# Shaping a nanobody against a Kribbella lipoprotein

A tryptophan sits on a β-strand of our target, a lipoprotein from Kribbella, forming a hydrophobic patch with a nearby phenylalanine and proline. Around it lie a lysine–arginine pair and stretches rich in glycine and threonine. Every structure and binding outcome here is predicted rather than measured.

Target sequence: MRLTRTGLAAIVLCATAVLTGCGPRFAAAKVGMTVDDSGNPVIVLEDCKEGDMVELQLFDESLPAQPNSTGGTTTLPIAVYTASKGSKSVRQIPVRSGGDGWKPVTVVNDLSPRTSYKVRSWGEDHQSFGGQTIFTPNDLKTLTPGEVRYGVQVKTASGVYEDQYRVSPLDEFNCD

Starting nanobody: EVQLVESGGGLVQAGGSLRLSCVASGITLRTNAMAWYRQPPGNERDWVATIFSDETGYADSVKGRFTVSRDNAKNTLYLQMNSLEPEDTATYYCWDRLRNIWGQGTLVTVSS

A model of the two together, with the target as the first chain:
Amino acid sequence: MRLTRTGLAAIVLCATAVLTGCGPRFAAAKVGMTVDDSGNPVIVLEDCKEGDMVELQLFDESLPAQPNSTGGTTTLPIAVYTASKGSKSVRQIPVRSGGDGWKPVTVVNDLSPRTSYKVRSWGEDHQSFGGQTIFTPNDLKTLTPGEVRYGVQVKTASGVYEDQYRVSPLDEFNCD
Amino acid sequence: EVQLVESGGGLVQAGGSLRLSCVASGITLRTNAMAWYRQPPGNERDWVATIFSDETGYADSVKGRFTVSRDNAKNTLYLQMNSLEPEDTATYYCWDRLRNIWGQGTLVTVSS
Repeated sequence: MRLTRTGLAAIVLCATAVLTGCGPRFAAAKVGMTVDDSGNPVIVLEDCKEGDMVELQLFDESLPAQPNSTGGTTTLPIAVYTASKGSKSVRQIPVRSGGDGWKPVTVVNDLSPRTSYKVRSWGEDHQSFGGQTIFTPNDLKTLTPGEVRYGVQVKTASGVYEDQYRVSPLDEFNCD
Repeated sequence: EVQLVESGGGLVQAGGSLRLSCVASGITLRTNAMAWYRQPPGNERDWVATIFSDETGYADSVKGRFTVSRDNAKNTLYLQMNSLEPEDTATYYCWDRLRNIWGQGTLVTVSS
């Protein structure tokens, strides 16, 4: 199957928002969460496509979606971080300040321990999706620096995939 | 193996409503960008609606009449179609954008 006429329209619409027709392409990237030495949340990004990821968004999942111009809904991030396309490496981005080449566009206040938050990564103009992870600050209390918590899809015995979360050493958090 | 199976199509009078379902296996819908497309008889496949996480969007021709939604417990994508018009007659497909996987489609016929 292929996108013919819709493919051209999707190119134009994708330049404005992910929800206007085509959705994002899969990008080879991974997102997880770690902590610094004081226990503060740190975003972990492995950009498998050599600097394709240029935007990170943080969402508070307790906040309601907002109407958009298409008659649908969108969610507004509570924090946004940007970077230039750059060299490959695992990046560690403190939630409060940005870092490791990622600059905050908006800053976030303290996170509530039981609130569910979501981090997403994006390529330029939201044309590629690098992944996402969901966490509460309480989920991170058992981590030490150098460990990363991330989501995986696991096939159940009934054949349905479910989201589960795993912890691995940071140096094993790669795209292989 | 990832599979998408649409259902809920049929014959309906203009002004009526239908709800289409797309049951997914081999993936969880919660984390995927999913879309509905439709192919009118003798025409190309047109985008209808997209859902990604909690975000949704619609083609101009259906906005206000159609609603895309997801039930994560049933791993099912829905398209609620209200105020149907004869030009909505088409085979409707769900699409997993990330893996470029399509369902087999379900036919909707809107009579005048």

At the start, the nanobody's F52 rests on that patch, the target's P24, W122 and F129. The rest of its second binding loop, CDR2, reaches target K118, R120 and the stretch from N68 to T74. CDR3 lies along the target's C22–F26 loop, while CDR1 pairs with target D163.

## 1. G57H

Replacing glycine with histidine at position 57 in CDR2 gives higher predicted affinity, and this design becomes the current lead. The glycine only grazes target L19 and T70, whereas the histidine ring settles against T70. That added surface probably outweighs the contact lost between binder E55 and target L19.

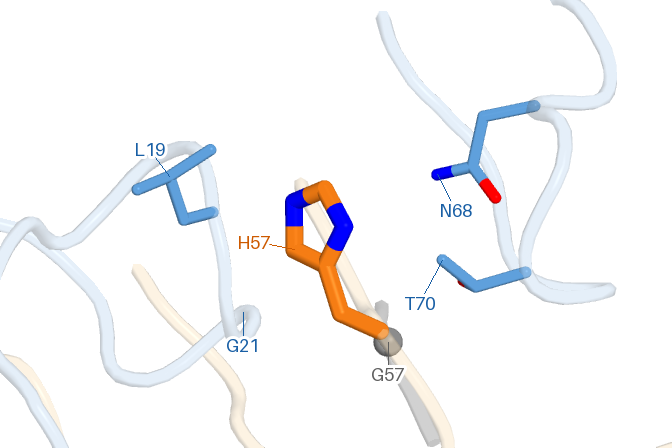
G57H, with the old side chain in gray, the new one in orange, and target L19, G21, N68 and T70 in blue. Dashes in these pictures mark polar contacts in a single prediction; some don't hold up in repeat predictions, and the text doesn't count them.

## 2. G26W, L29Q, Y58T, W95F

Combining G26W and L29Q in CDR1, Y58T in CDR2 and W95F in CDR3 makes a far poorer predicted binder. In the current lead, Y58 lies against target G71 and G72 and W95 against target C14, while the CDR1 pair hardly engages. Glycines expose flat backbone that suits an aromatic ring, so losing the tyrosine may hurt. The variant has no reliable modelled position, however, and blame cannot be divided.

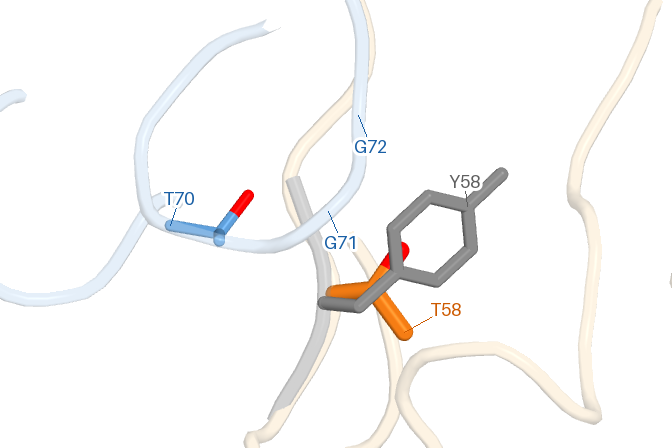
Y58T overlaid on the earlier design's pose, with target T70, G71 and G72.

## 3. L29I, F52Y, D54G, R97T

With L29I, F52Y, D54G and R97T, spread across all three loops, the design scores below the current lead. It cannot be placed with confidence, so the old contacts are our only guide. Glycine removes D54's salt bridges to target K118 and R120, tyrosine brings a hydroxyl to the hydrophobic patch, and threonine may be too short to copy R97's hydrogen bonds to the target backbone at C22 and G23.

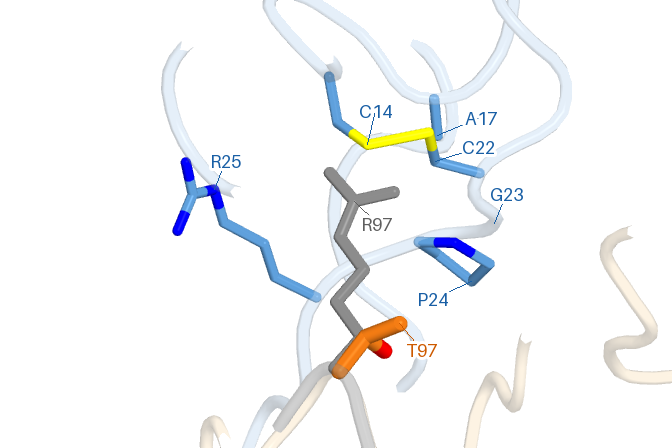
R97T on the earlier design's pose, beside target C14, A17, C22, G23, P24 and R25.

## 4. A33V, T50G, S53M, D54L

A33V in CDR1 joins T50G, S53M and D54L in CDR2, and predicted affinity is far lower. In the current lead, A33 touches target G23, while T50, S53 and D54 hydrogen-bond to target G21, Q132 and T75, respectively. None of the new side chains can make those bonds or replace D54's charge, which may be why no convincing complex emerges.

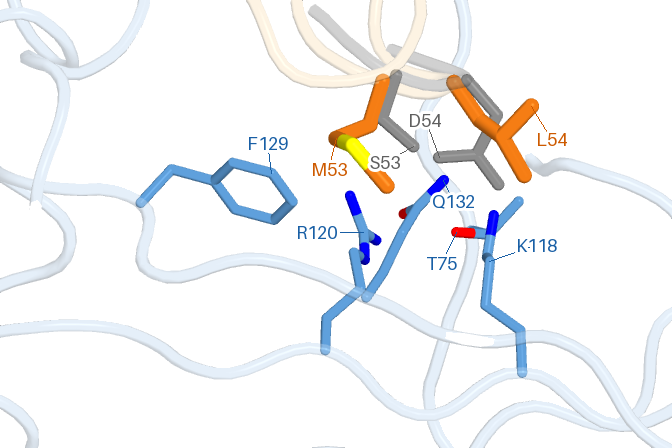
D54L and S53M superimposed on the earlier pose, with target T75, K118, R120, F129 and Q132.

## 5. I27N, T28S, R30K, S53R

The CDR1 changes I27N, T28S and R30K, together with S53R in CDR2, yield a poorer predicted binder. It also sits differently. Position 28 loses target Q153 and Y161, and the lysine at 30 does not keep the salt bridge to target D163. Position 53 leaves target Q132 to pair with the target's own E55 and touch its V80 and V105. Weaker CDR1 anchoring, the bulky arginine, or both could drive the move.

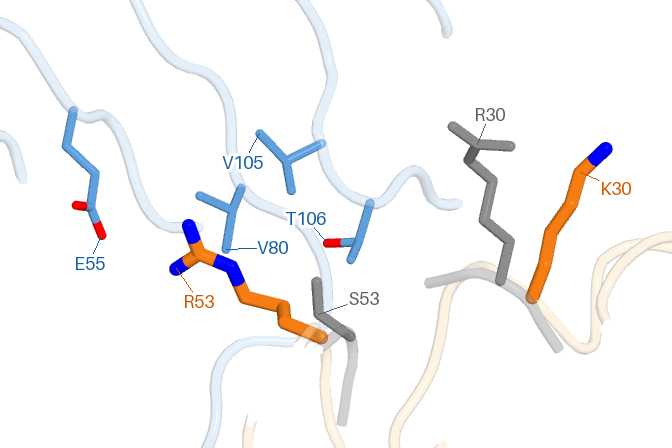
S53R and R30K, with the old binder laid onto the new pose near target E55, V80, V105 and T106.

## 6. F52I, H57G

Pairing F52I with H57G in CDR2 sends predicted affinity far lower, leaving no dependable binding geometry. H57G restores the starting glycine and gives up the histidine's contact with target T70. Since this drop exceeds the gain in design 1, F52I probably contributes too: a branched isoleucine may cover target P24, W122 and F129 less well than a flat ring.

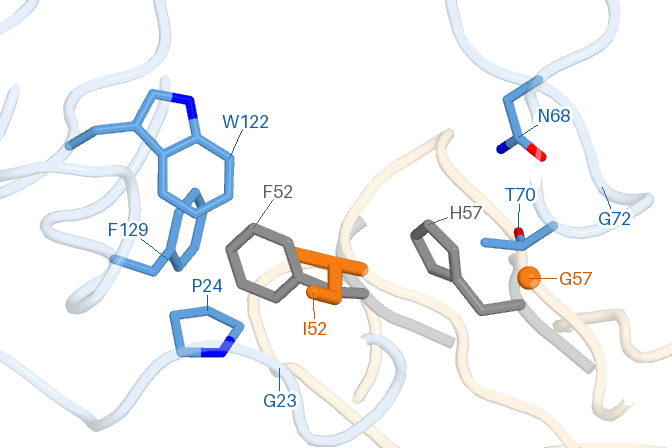
F52I and H57G among target G23, P24, N68, T70, G72, W122 and F129.

## 7. T28L, A33L, D54Q, R97E

A design carrying T28L, A33L, D54Q and R97E scores below the current lead. The nanobody shifts, bringing L28 to target E162 and L33 to target F129, while F52 slips off target P24 and F129. Q54 lacks the old salt bridges, and E97 touches target P24 without arginine's hydrogen bonds. The replacement contacts seem not to repay these losses.

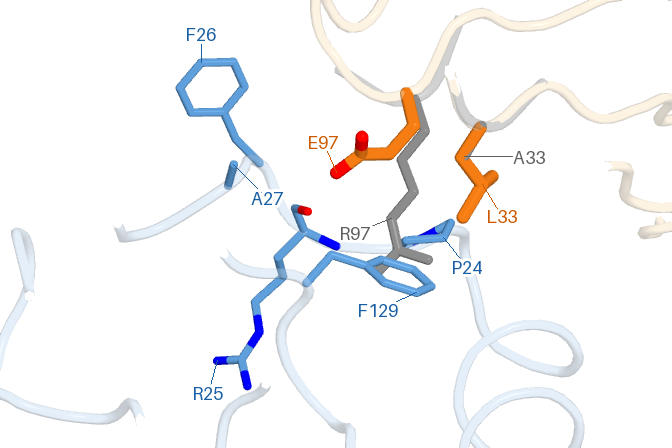
R97E and A33L, with the old binder fitted to the new pose beside target P24, R25, F26, A27 and F129.

## 8. D54N

The single CDR2 change D54N makes a far poorer predicted binder, with no trustworthy placement on the target. Aspartate here hydrogen-bonds to target T75 and forms salt bridges with target K118 and R120. Asparagine is nearly the same shape and can still hydrogen-bond, but it is neutral. The negative charge is therefore the likeliest thing this position needs.

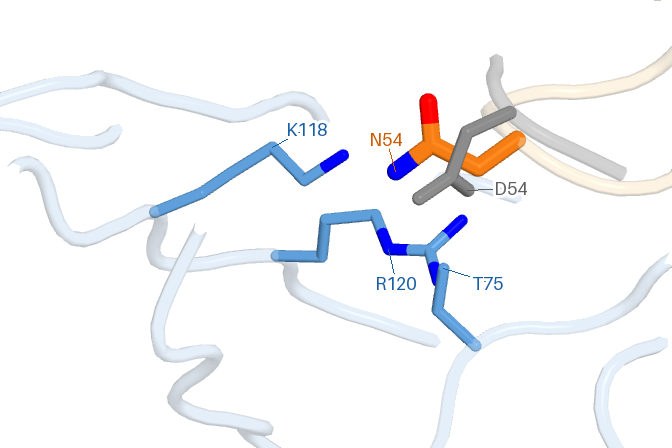
D54N mapped onto the earlier pose, with target T75, K118 and R120.

## 9. R97E, N100H

When CDR3 takes R97E and N100H, predicted affinity is lower. Glutamate might seem a good partner for nearby target R25, but it merely skims target G23, P24 and F26, and it cannot donate hydrogen bonds to backbone carbonyls as arginine does. H100 finds no lasting partner. The nanobody also shifts, separating T50 from target G21 and F52 from target P24.

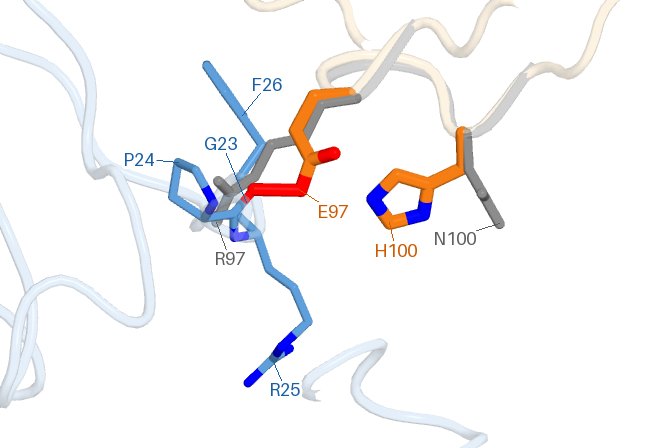
R97E and N100H, with the old binder aligned to the new pose near target G23, P24, R25 and F26.

## 10. N100E

On its own, N100E in CDR3 scores above the current lead and is carried forward. The asparagine only brushes target L8, and the glutamate has no persistent contact. Elsewhere, binder W95 and W102 now meet target V12, while R97 loses its hydrogen bond to target C22. The contacts at position 100 do not explain the gain.

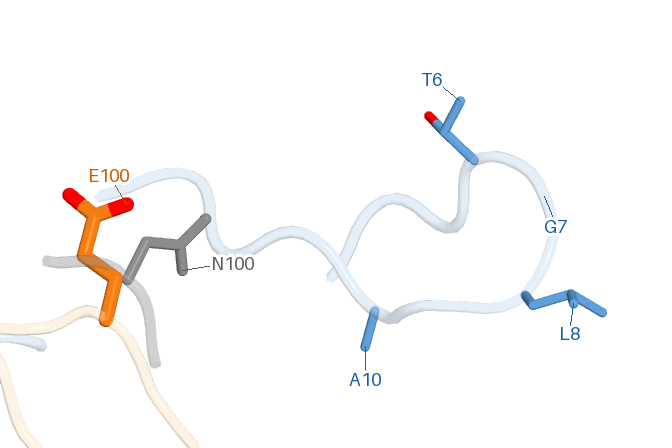
N100E shown with target T6, G7, L8 and A10.

## 11. E55D

Shortening a CDR2 acid with E55D leaves predicted affinity about the same, so the current lead stays. Aspartate keeps the contact with target T74 and the salt bridge to target R120, and adds hydrogen bonding to target T75. Meanwhile, binder W102 loses target L3. Either acid appears to serve, and extra hydrogen bonds need not bring a net gain.

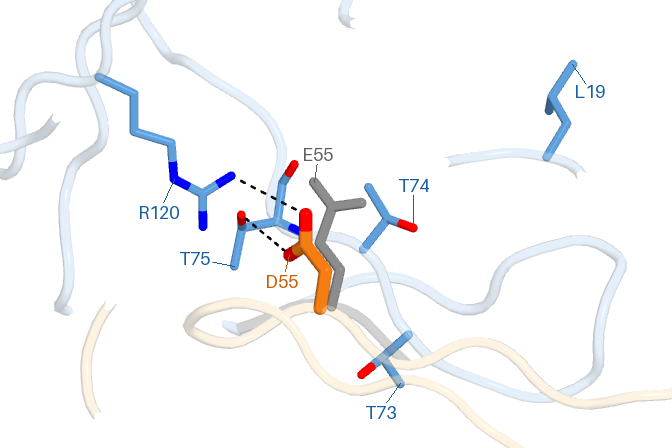
E55D beside target L19, T73, T74, T75 and R120.

## 12. T31Y

With T31Y in CDR1, the design scores roughly level with the current lead and is not adopted. Threonine touches target Q132, and the larger tyrosine reaches target F129 as well. Binder D54 also picks up a salt bridge to target R120, and W95 meets target C14. There seems to be room for a ring, without clear benefit.

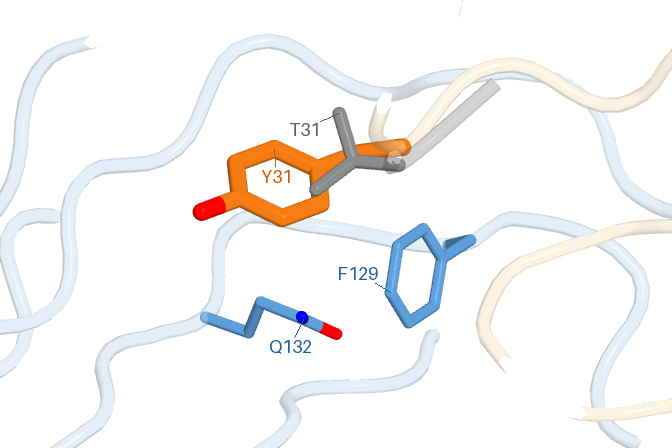
T31Y next to target F129 and Q132.

## 13. N32S, F52D, R97Q, L98Q

Introducing N32S, F52D, R97Q and L98Q gives far lower predicted affinity and no credible docked structure. N32 has no stable contact to lose, and R97 hydrogen-bonds to target G23, something glutamine could also do. The stronger suspects are F52D, which puts a charge at the hydrophobic patch, and L98Q, which offers target F26 a polar neighbour in place of leucine.

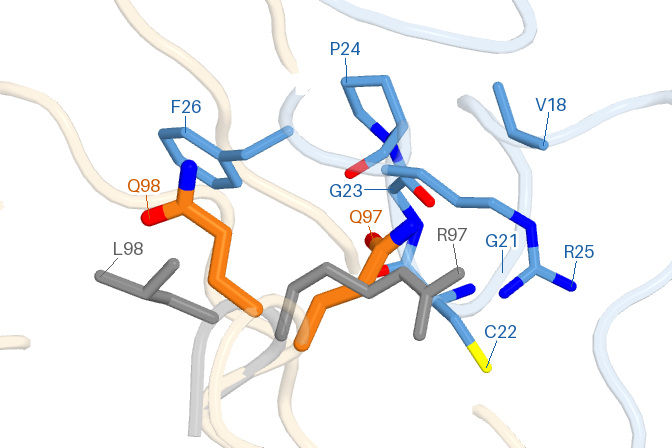
R97Q and L98Q placed on the earlier pose, with target V18 and G21 through F26.

## 14. A33N, R97L

A33N in CDR1 plus R97L in CDR3 produces a far poorer predicted binder. Position 33 moves from target G23 to F129, and leucine touches target P24 but cannot reproduce arginine's hydrogen bond to G23. As the nanobody shifts, its T31 finds target D163, but its T28 loses target Q153 and Y161. Crowding at 33 and the missing donor at 97 are both plausible causes.

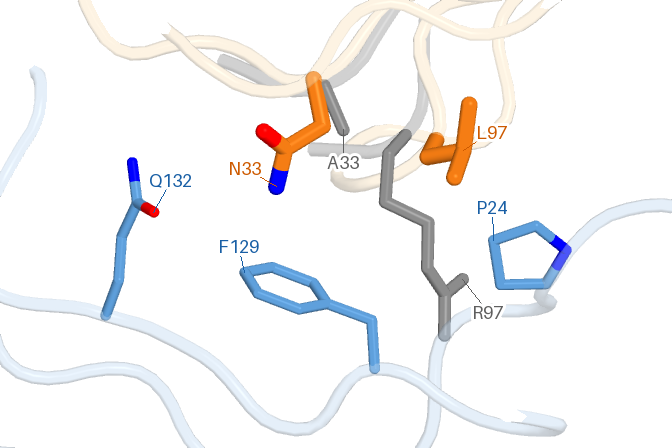
R97L and A33N, with the old binder overlaid on the new pose by target P24, F129 and Q132.

## 15. S53K, Y58N

After the CDR2 changes S53K and Y58N, the design scores far below the current lead, and its position on the target is uncertain. The lead's S53 hydrogen-bonds to target K118 and R120, so lysine would bring a long, positive side chain toward like charges. Asparagine removes the ring that covers target G71 and G72. Either change could be costly.

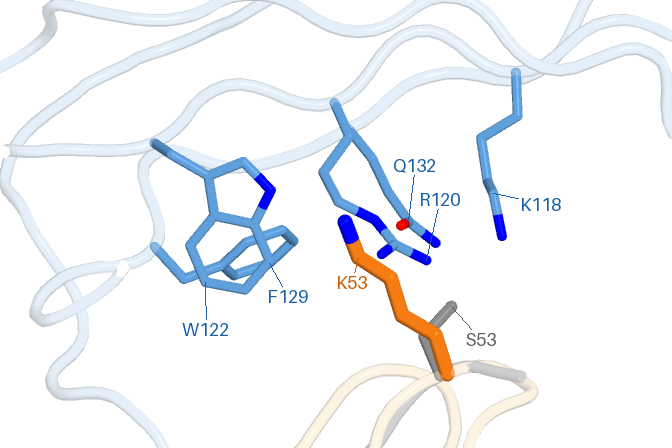
S53K set on the earlier pose, with target K118, R120, W122, F129 and Q132.

## 16. E55D, L98W

E55D in CDR2 and L98W in CDR3 together make a better predicted binder, and both enter the current lead. D55 again hydrogen-bonds to target T75. Where leucine meets only target F26, tryptophan spans target R25, F26 and F129 and hydrogen-bonds to the backbone of P24, although contacts with target L3 and V12 are lost elsewhere. Because E55D alone makes little difference on the same background, the tryptophan probably supplies the gain.

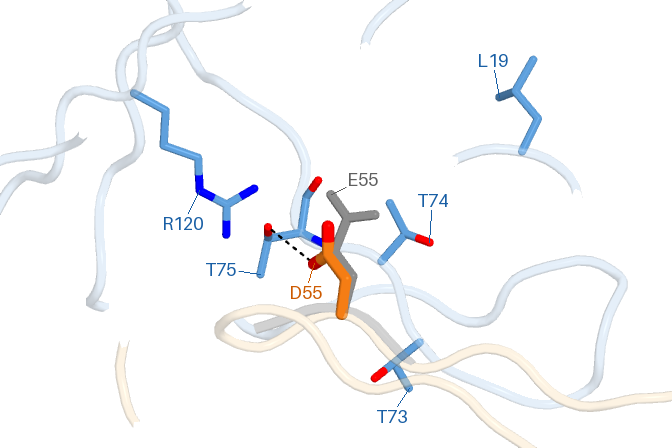
E55D in this design, with target L19, T73, T74, T75 and R120.

## 17. F52I, D54Q, H57L, R97D

With F52I, D54Q and H57L in CDR2 and R97D in CDR3, predicted affinity is far lower. I52 keeps target W122 and F129 but loses P24, Q54 gives up the salt bridge to target K118, and L57 scarcely reaches target T70. D97 touches target F26 instead of bonding to G23. The nanobody shifts, breaking R30's link to target D163. Design 8 suggests that the lost charge at 54 is part of the cost.

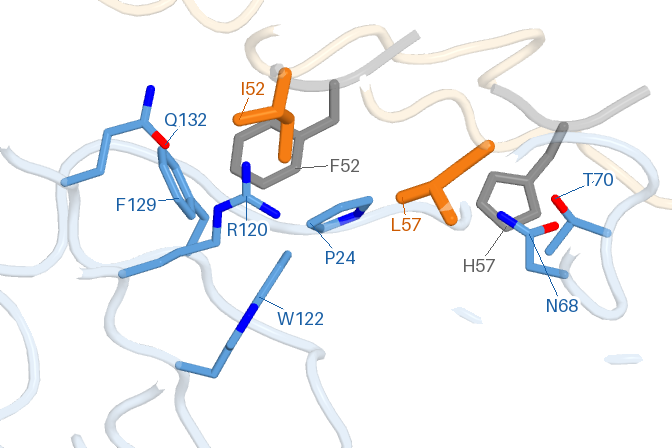
F52I and H57L with target P24, N68, T70, R120, W122, F129 and Q132.

## 18. L29I, T31Y, A33S, R97Q

L29I, T31Y and A33S in CDR1, along with R97Q in CDR3, give higher predicted affinity, and all are kept. Q97 hydrogen-bonds to the target backbone at G23 and P24 without placing a positive charge beside target R25. Y31 trades a hydrogen bond to target Q153 for contact with F129 and Q132, while S33 makes only glancing contact and I29 nothing steady. Elsewhere, S53 gains a bond to target Q132 and framework W47 loses its bond to target G21. Relief of charge repulsion is an appealing explanation, but no change is isolated here.

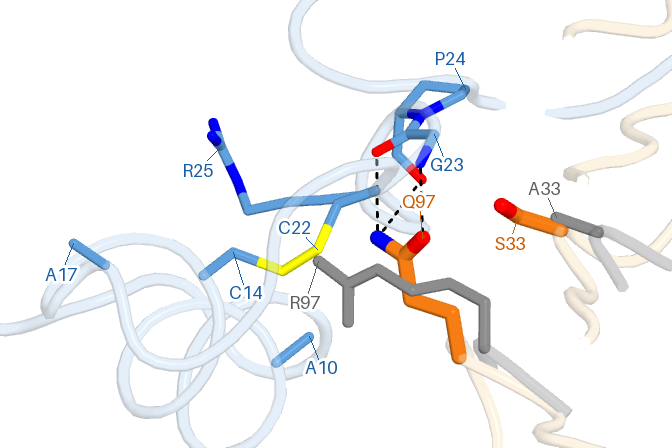
R97Q and A33S near target A10, C14, A17, C22, G23, P24 and R25.

## What this target wants

Design 18 is the best overall and a far better predicted binder than the start. It carries L29I, T31Y, A33S, E55D, G57H, R97Q, L98W and N100E.

Final sequence: EVQLVESGGGLVQAGGSLRLSCVASGITIRYNSMAWYRQPPGNERDWVATIFSDDTHYADSVKGRFTVSRDNAKNTLYLQMNSLEPEDTATYYCWDQWREIWGQGTLVTVSS

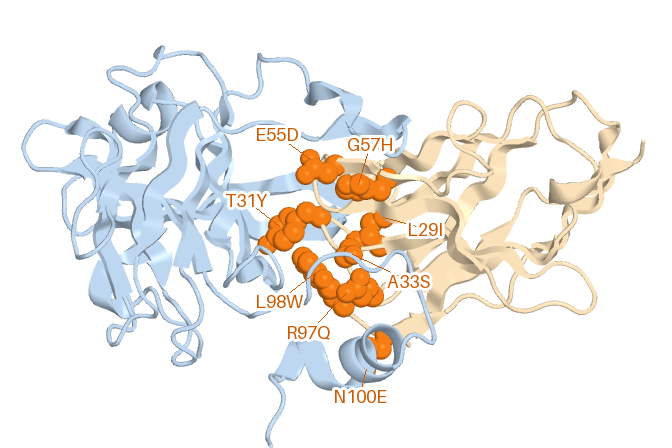
The whole final complex, with the target in pale blue, the binder in pale orange and side chains that differ from the start as orange spheres.

The predictions favor aromatic side chains around the hydrophobic patch: binder F52 against target P24, W122 and F129, and binder W98 across target R25, F26 and F129. Rings also appear to suit binder positions 57 and 58, where histidine and tyrosine cover the target's T70–G72 stretch.

Facing target K118 and R120, they favor aspartate at binder position 54, either acid at 55 and a small, hydrogen-bonding serine at 53. Along the target's C22–P24 backbone, they favor a long hydrogen-bond donor at 97, glutamine or arginine, with a small residue at 33. At the edge, binder T28 and R30 hold target Q153, Y161 and D163. Glutamate at 100 is favored for reasons that remain unclear.

The clearest thing to avoid is neutralizing D54. Designs that replace F52 or Y58, put a long side chain at 53, go beyond serine's size at 33, or place an acid or leucine at 97 also have lower predicted affinity, though those warnings all come from changes made in combination.